Designing a minibinder against a SipL SPOCS domain-containing protein

The site on this Eubacteriales protein mixed acidic, amide and hydrophobic side chains across several strands and a neighbouring helix. A binder had to cover the nonpolar patches while compensating polar groups for the water they lost.

Target sequence: MNCNMANCRAELIDVSGLCNPADVTDVISQYPYWLQMNIAETLAIPVLKPDAEQINSVNISVDIFRAEVIKVPVSPVDANGDYIPNLEGKVSTGRKLIIEGQLCQKIVYTANVLDQSIHSAHFYVPFSSYIVVPSEITFTNGTTVDSLNVEFQANACVEDVAVKLLDERNILKQVTLLLYAVPKQS

Starting minibinder, 77 residues: GEKKLIFKEYFEVKGKIYRVEMYKIDKEDYWLLTSKIFDENGKLLFERPGPKGAKIYPVSESFMKEYSENIVKLFSA

This is the structural model for those sequences.
């Protein structure tokens, strides 16, 4: 590994809000309704806050606003009963669980001013995604319900955060999420 | 656990070629990915850990390609 003074200093960012993967293992082993995704963006420090010289810490959490199954066209099947992909190579069961939420991020930084004061900024970044779900959900009691009539509890696990100060006003960020959902039986 | 190379890809960013290698390390109750970024001459420029996840799901190639491209862009910025 080649480590110069600038690179070594940039690696001293305290990250909080990461989930423990062991906490979700049982849920995602029981329910296959999950998706791993990346969110990358540039964050601009608000104009009223001073220029940054160093990112000190990042705290991240996720608010989920919506988890709703929608009906979409079903892929046709071939003679073996296998779905025929569309021109994009995708298959559809006819049901998608729509998940909408936001990343809630607090970044603490050292200002590029003589007294090197500490400042913070909050960033709220919306996201939406979907999980392909089966057309019907079968619960442990043997009951089978159309996914359109099933309420899902959606959750997120933050798996990674990479952040770098691009310049005095802009922060590059890459976040990895695991979105996962549990069907609720009513 | 020992690192296992599970993904390798080349990216061009700002006219420079980078090679990214992603390794998976299996721990007792989770896996961890690490990334190594090399220049066009094979010199190791940077290495970082992340992400980590539950053992029961595989890491897809499309995810690794997107993640590694994002990390190269972040590193090279």
């Amino acid at each position: 590994m080649n480590c110069n003074m600038a690179n070594c200093r940039a690696e001293l960012i305290d990250v909080s809000g990461l989930c423990n993967p062991a906490d979700v293992t049982d849920v995602i082993s029981q329910y296959p309704y999950w998706l791993q995704m990346n969110i990358a963006e540039t964050l601009a420090i608000p104009v009223l806050k001073p220029d940054a010289e160093q990112i000190n810490s990042v705290n991240i959490s996720v608010d989920i606003f919506r988890a709703e199954v929608i009906k979409v066209p079903v892929s046709p099947v071939d003679a073996n009963g296998d779905y025929i992909p569309n021109l994009e190579g995708k298959v559809s069961t006819g049901r998608k669980l729509i998940i909408e939420g936001q990343l809630c991020q607090k970044i603490v930084y050292t200002a590029n001013v003589l007294d090197q004061s500490i400042h913070s900024a909050h960033f709220y970044v919306p996201f939406s995604s979907y999980i392909v779900v089966p057309s019907e959900i079968t619960f442990t009691n043997g009951t089978t319900v159309d996914s359109l009539n099933v309420e899902f509890q959606a959750n997120a696990c933050v798996e990674d955060v990479a952040v770098k100060l691009l310049d005095e006003r802009n922060i590059l960020k890459q976040v990895t999420l695991l979105l996962y959902a549990v069907p609720k039986q009513s | 656990g020992e690192k296992k190379l599970i993904f390798k890809e080349y990216f061009e960013v700002k006219g420079k070629i980078y090679r990214v290698e992603m390794y998976k390390i299996d721990k007792e109750d989770y896996w961890l990915l690490t990334s190594k970024i090399f220049d066009e001459n094979g010199k190791l420029l940077f290495e970082r850990p992340g992400p980590k996840g539950a053992k029961i799901y595989p890491v897809s190639e499309s995810f690794m390609k997107e993640y590694s491209e994002n990390i190269v862009k972040l590193f090279s910025a």

All structures and outcomes here were computed predictions, not laboratory measurements. Each candidate was made from the reference, the best design up to that point, and compared with it. Replacements were always in the binder.

1. With glutamate in place of Lys43, tyrosine in place of Leu74 and threonine in place of Ala77, the binder was predicted to bind more loosely. Leu74, on the binder's helix, had lain against target Ala162, Val163, Lys164 and Leu172; tyrosine kept only the Leu172 packing. It gained a backbone hydrogen bond to target Lys164, but binder positions 75 and 77 lost theirs. Position 43 made no lasting contact either way.

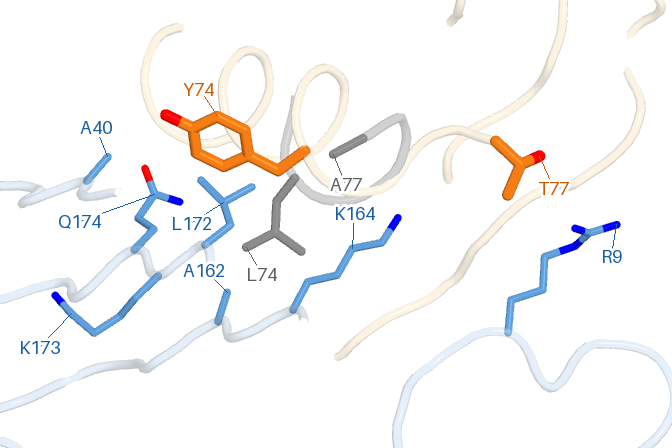
Tyrosine in place of Leu74 and threonine in place of Ala77 near target Lys164 and Leu172, with old side chains gray, new ones orange and target residues blue. In every panel, a dashed line is a polar contact in that particular model; the text goes by what most predictions agree on, which may be fewer bonds.

2. When the binder took isoleucine in place of Tyr30, tyrosine in place of Glu47 and asparagine in place of Lys52, its complex was expected to form less readily. Positions 30 and 52 both left target Pro21, and the backbone pairing of strand position 52 with target Glu159 disappeared. Tyr47 paired with the backbone of target Cys8, but the binder shifted and its Pro51 and Ala54 lost packing.

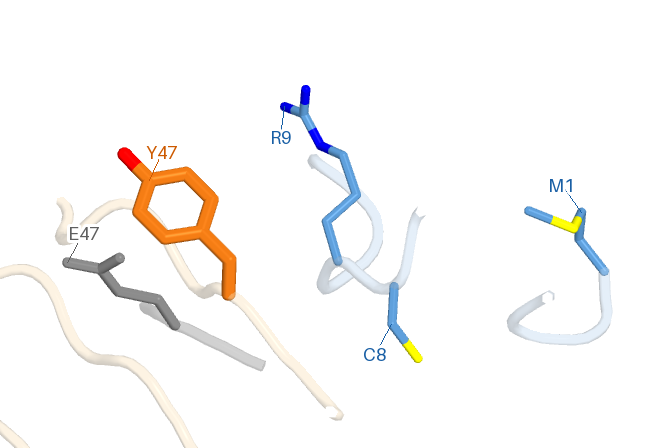
Tyrosine in place of Glu47, with target Met1, Cys8 and Arg9.

3. Relative to the reference, alanine in place of Phe46, lysine in place of Arg48 and tyrosine in place of Leu74 made the predicted interaction far weaker. The binder could not be placed reliably, so its new contacts were unknown. Phe46 had touched target Glu11, while Arg48 had formed a salt bridge with target Asp160 and a hydrogen bond to the Val161 backbone. Lysine may have been unable to do both, though no replacement was isolated.

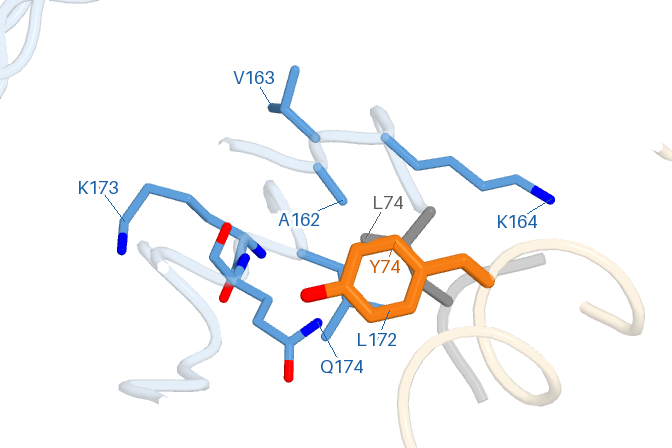
Tyrosine in place of Leu74, with target Ala162, Val163, Lys164 and Leu172.

4. Against the reference, tyrosine in place of Phe63, lysine in place of Glu66 and aspartate in place of Asn70 were predicted to leave a poorer binder. Helix positions 66 and 70 still touched target Asn38 and Gln174, respectively, but no longer hydrogen-bonded to them. A new bond from Tyr63 to target Glu159 apparently did not compensate.

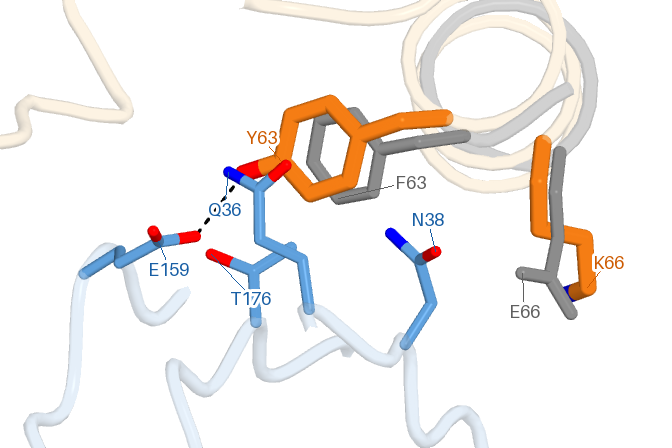
Tyrosine in place of Phe63 and lysine in place of Glu66, with target Gln36, Asn38 and Glu159.

5. When tryptophan was introduced in place of Phe75, the computed verdict for binding was impairment. Both residues, at the end of the helix, made the same backbone hydrogen bond to target Lys164, so the contacts did not explain the decline.

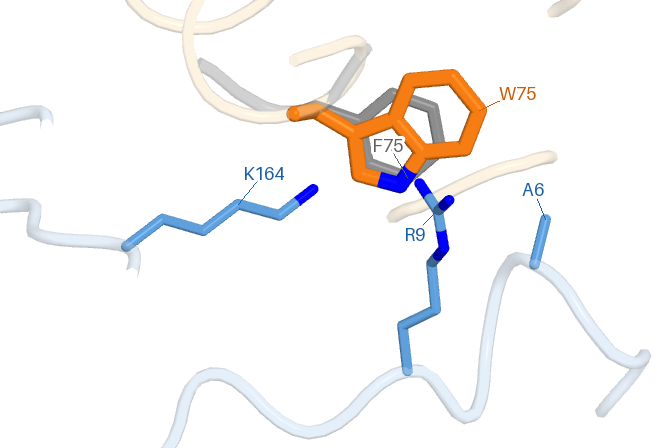
Tryptophan in place of Phe75, with target Ala6, Arg9 and Lys164.

6. Once leucine stood in place of Gly50, the binder was predicted to bind far more loosely. This strand glycine had only grazed target Asp160, and the variant gave no dependable model of the complex. There was probably no room for a bulky side chain.

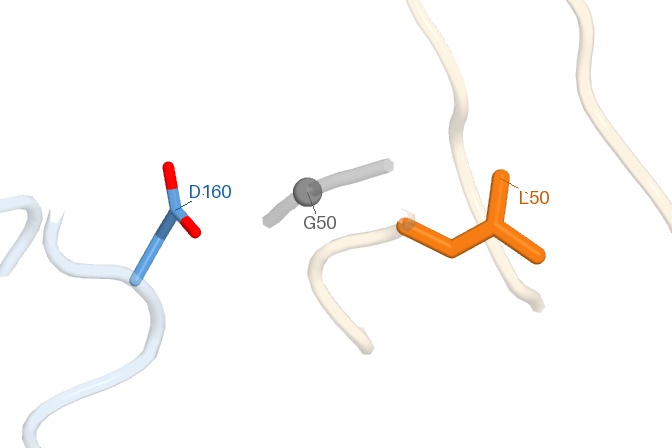
Leucine in place of Gly50, with target Asp160.

7. With arginine in place of Tyr57, the complex was expected to form more readily. This loop residue kept its packing against target Ile28, Trp34 and Leu178, exchanged a hydrogen bond to target Glu159 for a salt bridge, and added a hydrogen bond to target Gln36. Binder Pro58 also met target Trp34. Arginine plausibly suited the mixed patch by offering a nonpolar stem and a charged tip. This candidate became the reference.

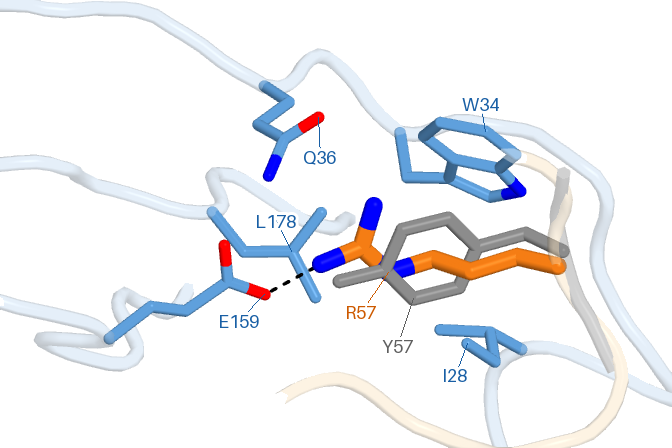
Arginine in place of Tyr57, with target Ile28, Trp34, Gln36, Glu159 and Leu178.

8. Relative to the new reference, glutamate in place of Asp29, phenylalanine in place of Glu47 and glycine in place of Ala54 made the modelled interaction weaker. Positions 29 and 47 had little or no contact before or after. Glycine gave up alanine's packing against target Thr25, and binder Ile56 lost target Ile28, perhaps because the loop became more flexible.

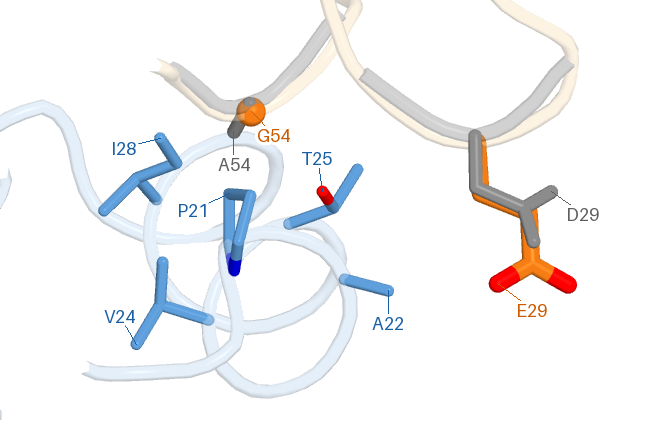
Glycine in place of Ala54 and glutamate in place of Asp29, with target Ala22, Thr25 and Ile28.

9. Against the reference, glutamate in place of Lys8, arginine in place of Lys52 and isoleucine in place of Phe63 were predicted to give a better binder. Arg52 kept the backbone pairing with target Glu159, and also reached target Pro21 and hydrogen-bonded to the Cys19 backbone. Ile63 stayed against target Gln36, trading packing with Asn38 and Thr176 for a backbone hydrogen bond to Asn38. Position 8 had no stable contact. Arginine's longer reach may have helped, but the effects were not separated. All three entered the reference.

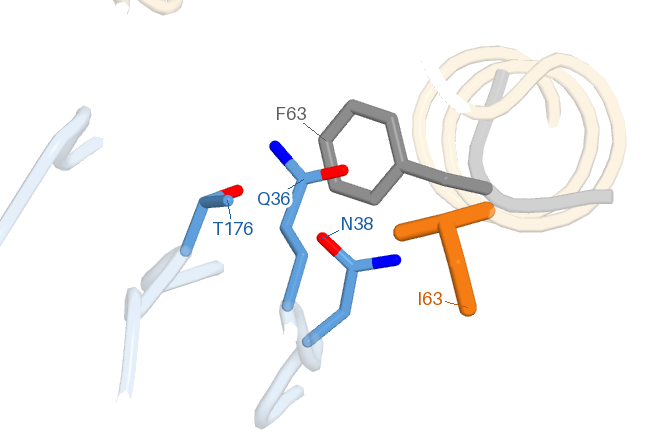
Isoleucine in place of Phe63, with target Gln36, Asn38 and Thr176.

10. When valine was introduced in place of Gly53, the computed verdict was essentially no change. Like glycine, it only skimmed target Pro21 and Glu159, and it also brushed Gln36. The strand seemed to tolerate the extra bulk without using it, and Gly53 stayed.

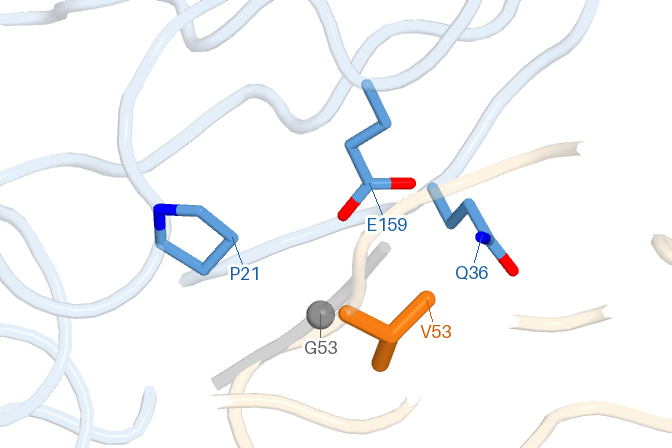
Valine in place of Gly53, with target Pro21, Gln36 and Glu159.

11. With lysine in place of Ala54, threonine in place of Glu66 and leucine in place of Ile71, the binder was predicted to bind far more loosely. Ala54 had rested on target Thr25, Glu66 had hydrogen-bonded to target Asn38, and Ile71 had touched target Gln174. No trustworthy arrangement emerged for the variant, leaving the cause unresolved.

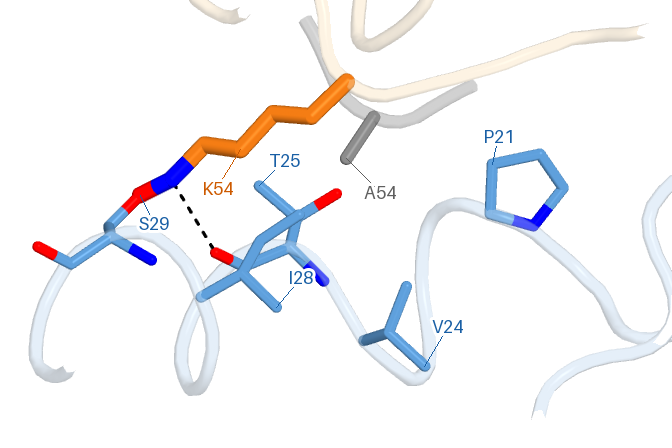
Lysine in place of Ala54, with target Val24, Thr25 and Ile28.

12. When the binder took proline in place of Ala54, its complex was expected to form about as readily. Proline extended the packing from target Thr25 to Val24, Ile28 and Leu178, and binder Arg57 hydrogen-bonded to target Gln36. The added contacts brought no evident benefit, and alanine was retained.

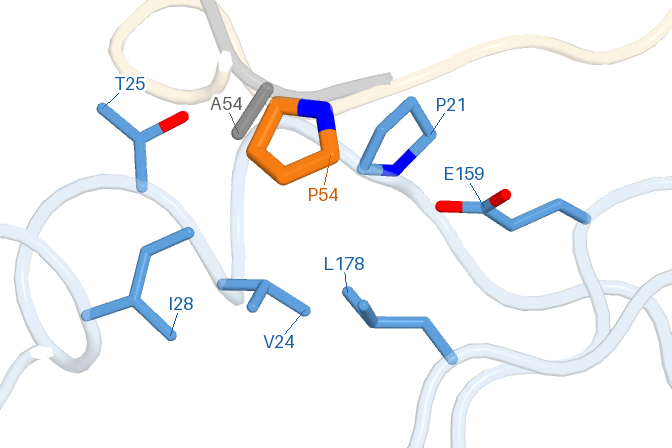
Proline in place of Ala54, with target Val24, Thr25, Ile28 and Leu178.

13. Relative to the reference, tryptophan in place of Phe75 made the predicted interaction neither stronger nor weaker. Phe75 now only brushed target Asn7 and Lys164, whereas Trp75 and its neighbour Leu74 made backbone hydrogen bonds to that lysine. The contrast with candidate 5 suggested that the effect depended on the surrounding design. The reference stood.

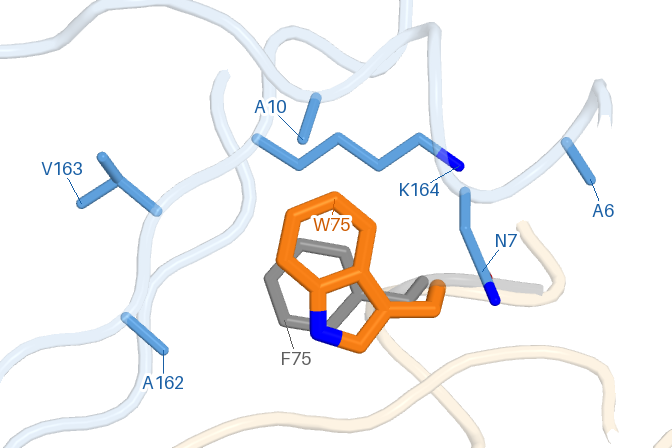
Tryptophan in place of Phe75, with target Asn7 and Lys164.

14. Against the reference, glutamine in place of Ala54, tyrosine in place of Ile63 and phenylalanine in place of Tyr67 were predicted to leave a far poorer binder. Gln54 added packing on the target's helix and a bond to its Pro21 backbone, and Tyr63 bonded to target Thr176. However, Phe67 lacked the hydroxyl for bonding to target Asp160, and binder Glu66 lost its bond to target Asn38. Those losses may have outweighed the gains.

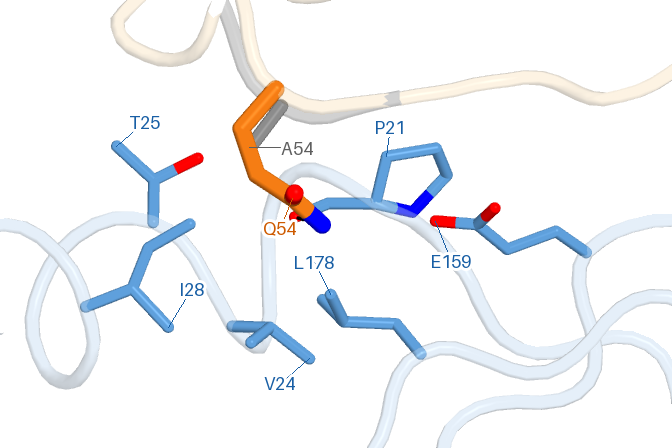
Glutamine in place of Ala54, with target Pro21, Val24, Thr25 and Ile28.

15. When glutamate was introduced in place of Phe46, the computed verdict was little or no change. This strand position lost its packing against target Asn7, while binder Asn70 picked up target Ala40. The ring appeared dispensable, but the replacement was not carried forward.

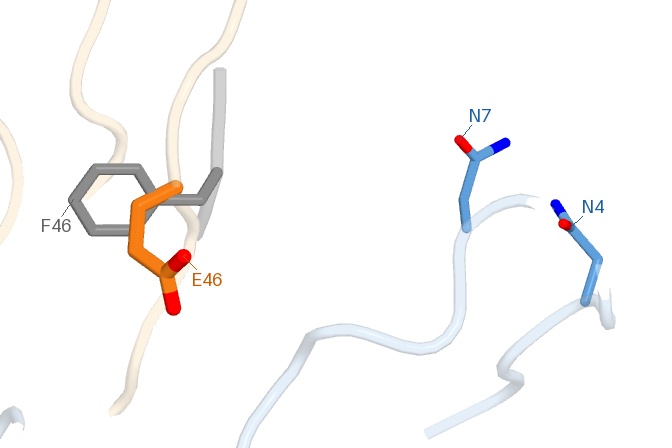
Glutamate in place of Phe46, with target Asn4 and Asn7.

16. With methionine in place of Ile63, alanine in place of Leu74 and isoleucine in place of Ala77, the binder was predicted to bind far more loosely. Leu74 had covered target Ala162, Val163, Lys164, Leu172 and Lys173; alanine reached only Leu172, probably leaving the patch underfilled. Positions 63 and 77 also lost their backbone hydrogen bonds to target Asn38 and Lys164, respectively.

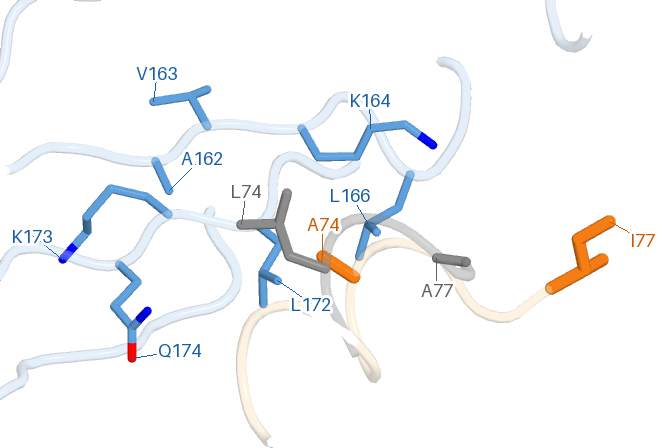
Alanine in place of Leu74 and isoleucine in place of Ala77, with target Ala162, Lys164 and Leu172.

Candidate 9 was the best overall, carrying Glu8, Arg52, Arg57 and Ile63. It was predicted to be far better than the start, with a confidently modelled interface.

Final sequence: GEKKLIFEEYFEVKGKIYRVEMYKIDKEDYWLLTSKIFDENGKLLFERPGPRGAKIRPVSESIMKEYSENIVKLFSA

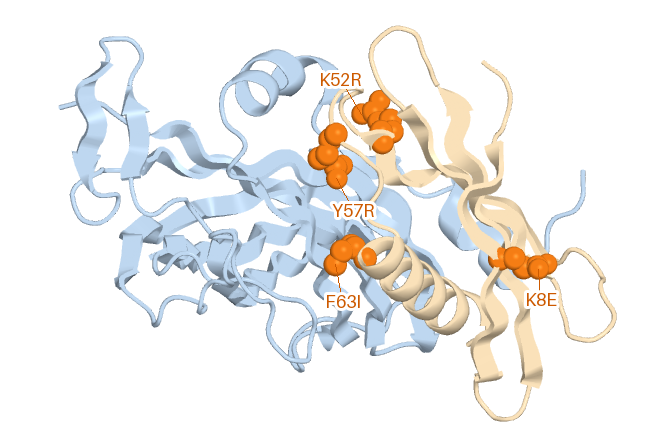
The final complex, with the target pale blue, the binder pale orange and side chains that differ from the start as orange spheres.

The predictions favored a binder that supplied partners for the target's acidic pair. Binder Arg57 formed a salt bridge with target Glu159 while covering nearby hydrophobic residues, and binder Arg48 and Tyr67 engaged target Asp160. On the binder's strand, Pro51 packed against both acids, and Arg52 combined backbone pairing with a reach to target Cys19 and Pro21. Along the binder's helix, the favored design had Ile63 against target Gln36, hydrogen-bonding Glu66 and Asn70 facing target Asn38 and Gln174, and aliphatic Leu74 on the patch around target Leu172. Most of these preferences rested on grouped replacements or on contacts alone.

The clearest thing to avoid was bulk at binder Gly50. Position 54 accepted alanine or proline, whereas candidates with glycine, lysine or glutamine there fared worse, as did those replacing Leu74 or removing the Tyr67 hydroxyl, always alongside other changes. Positions 46 and 53 tolerated the single replacements tried. Overall, the predictions favored matching charges and preserving hydrogen bonds over simply adding contacts.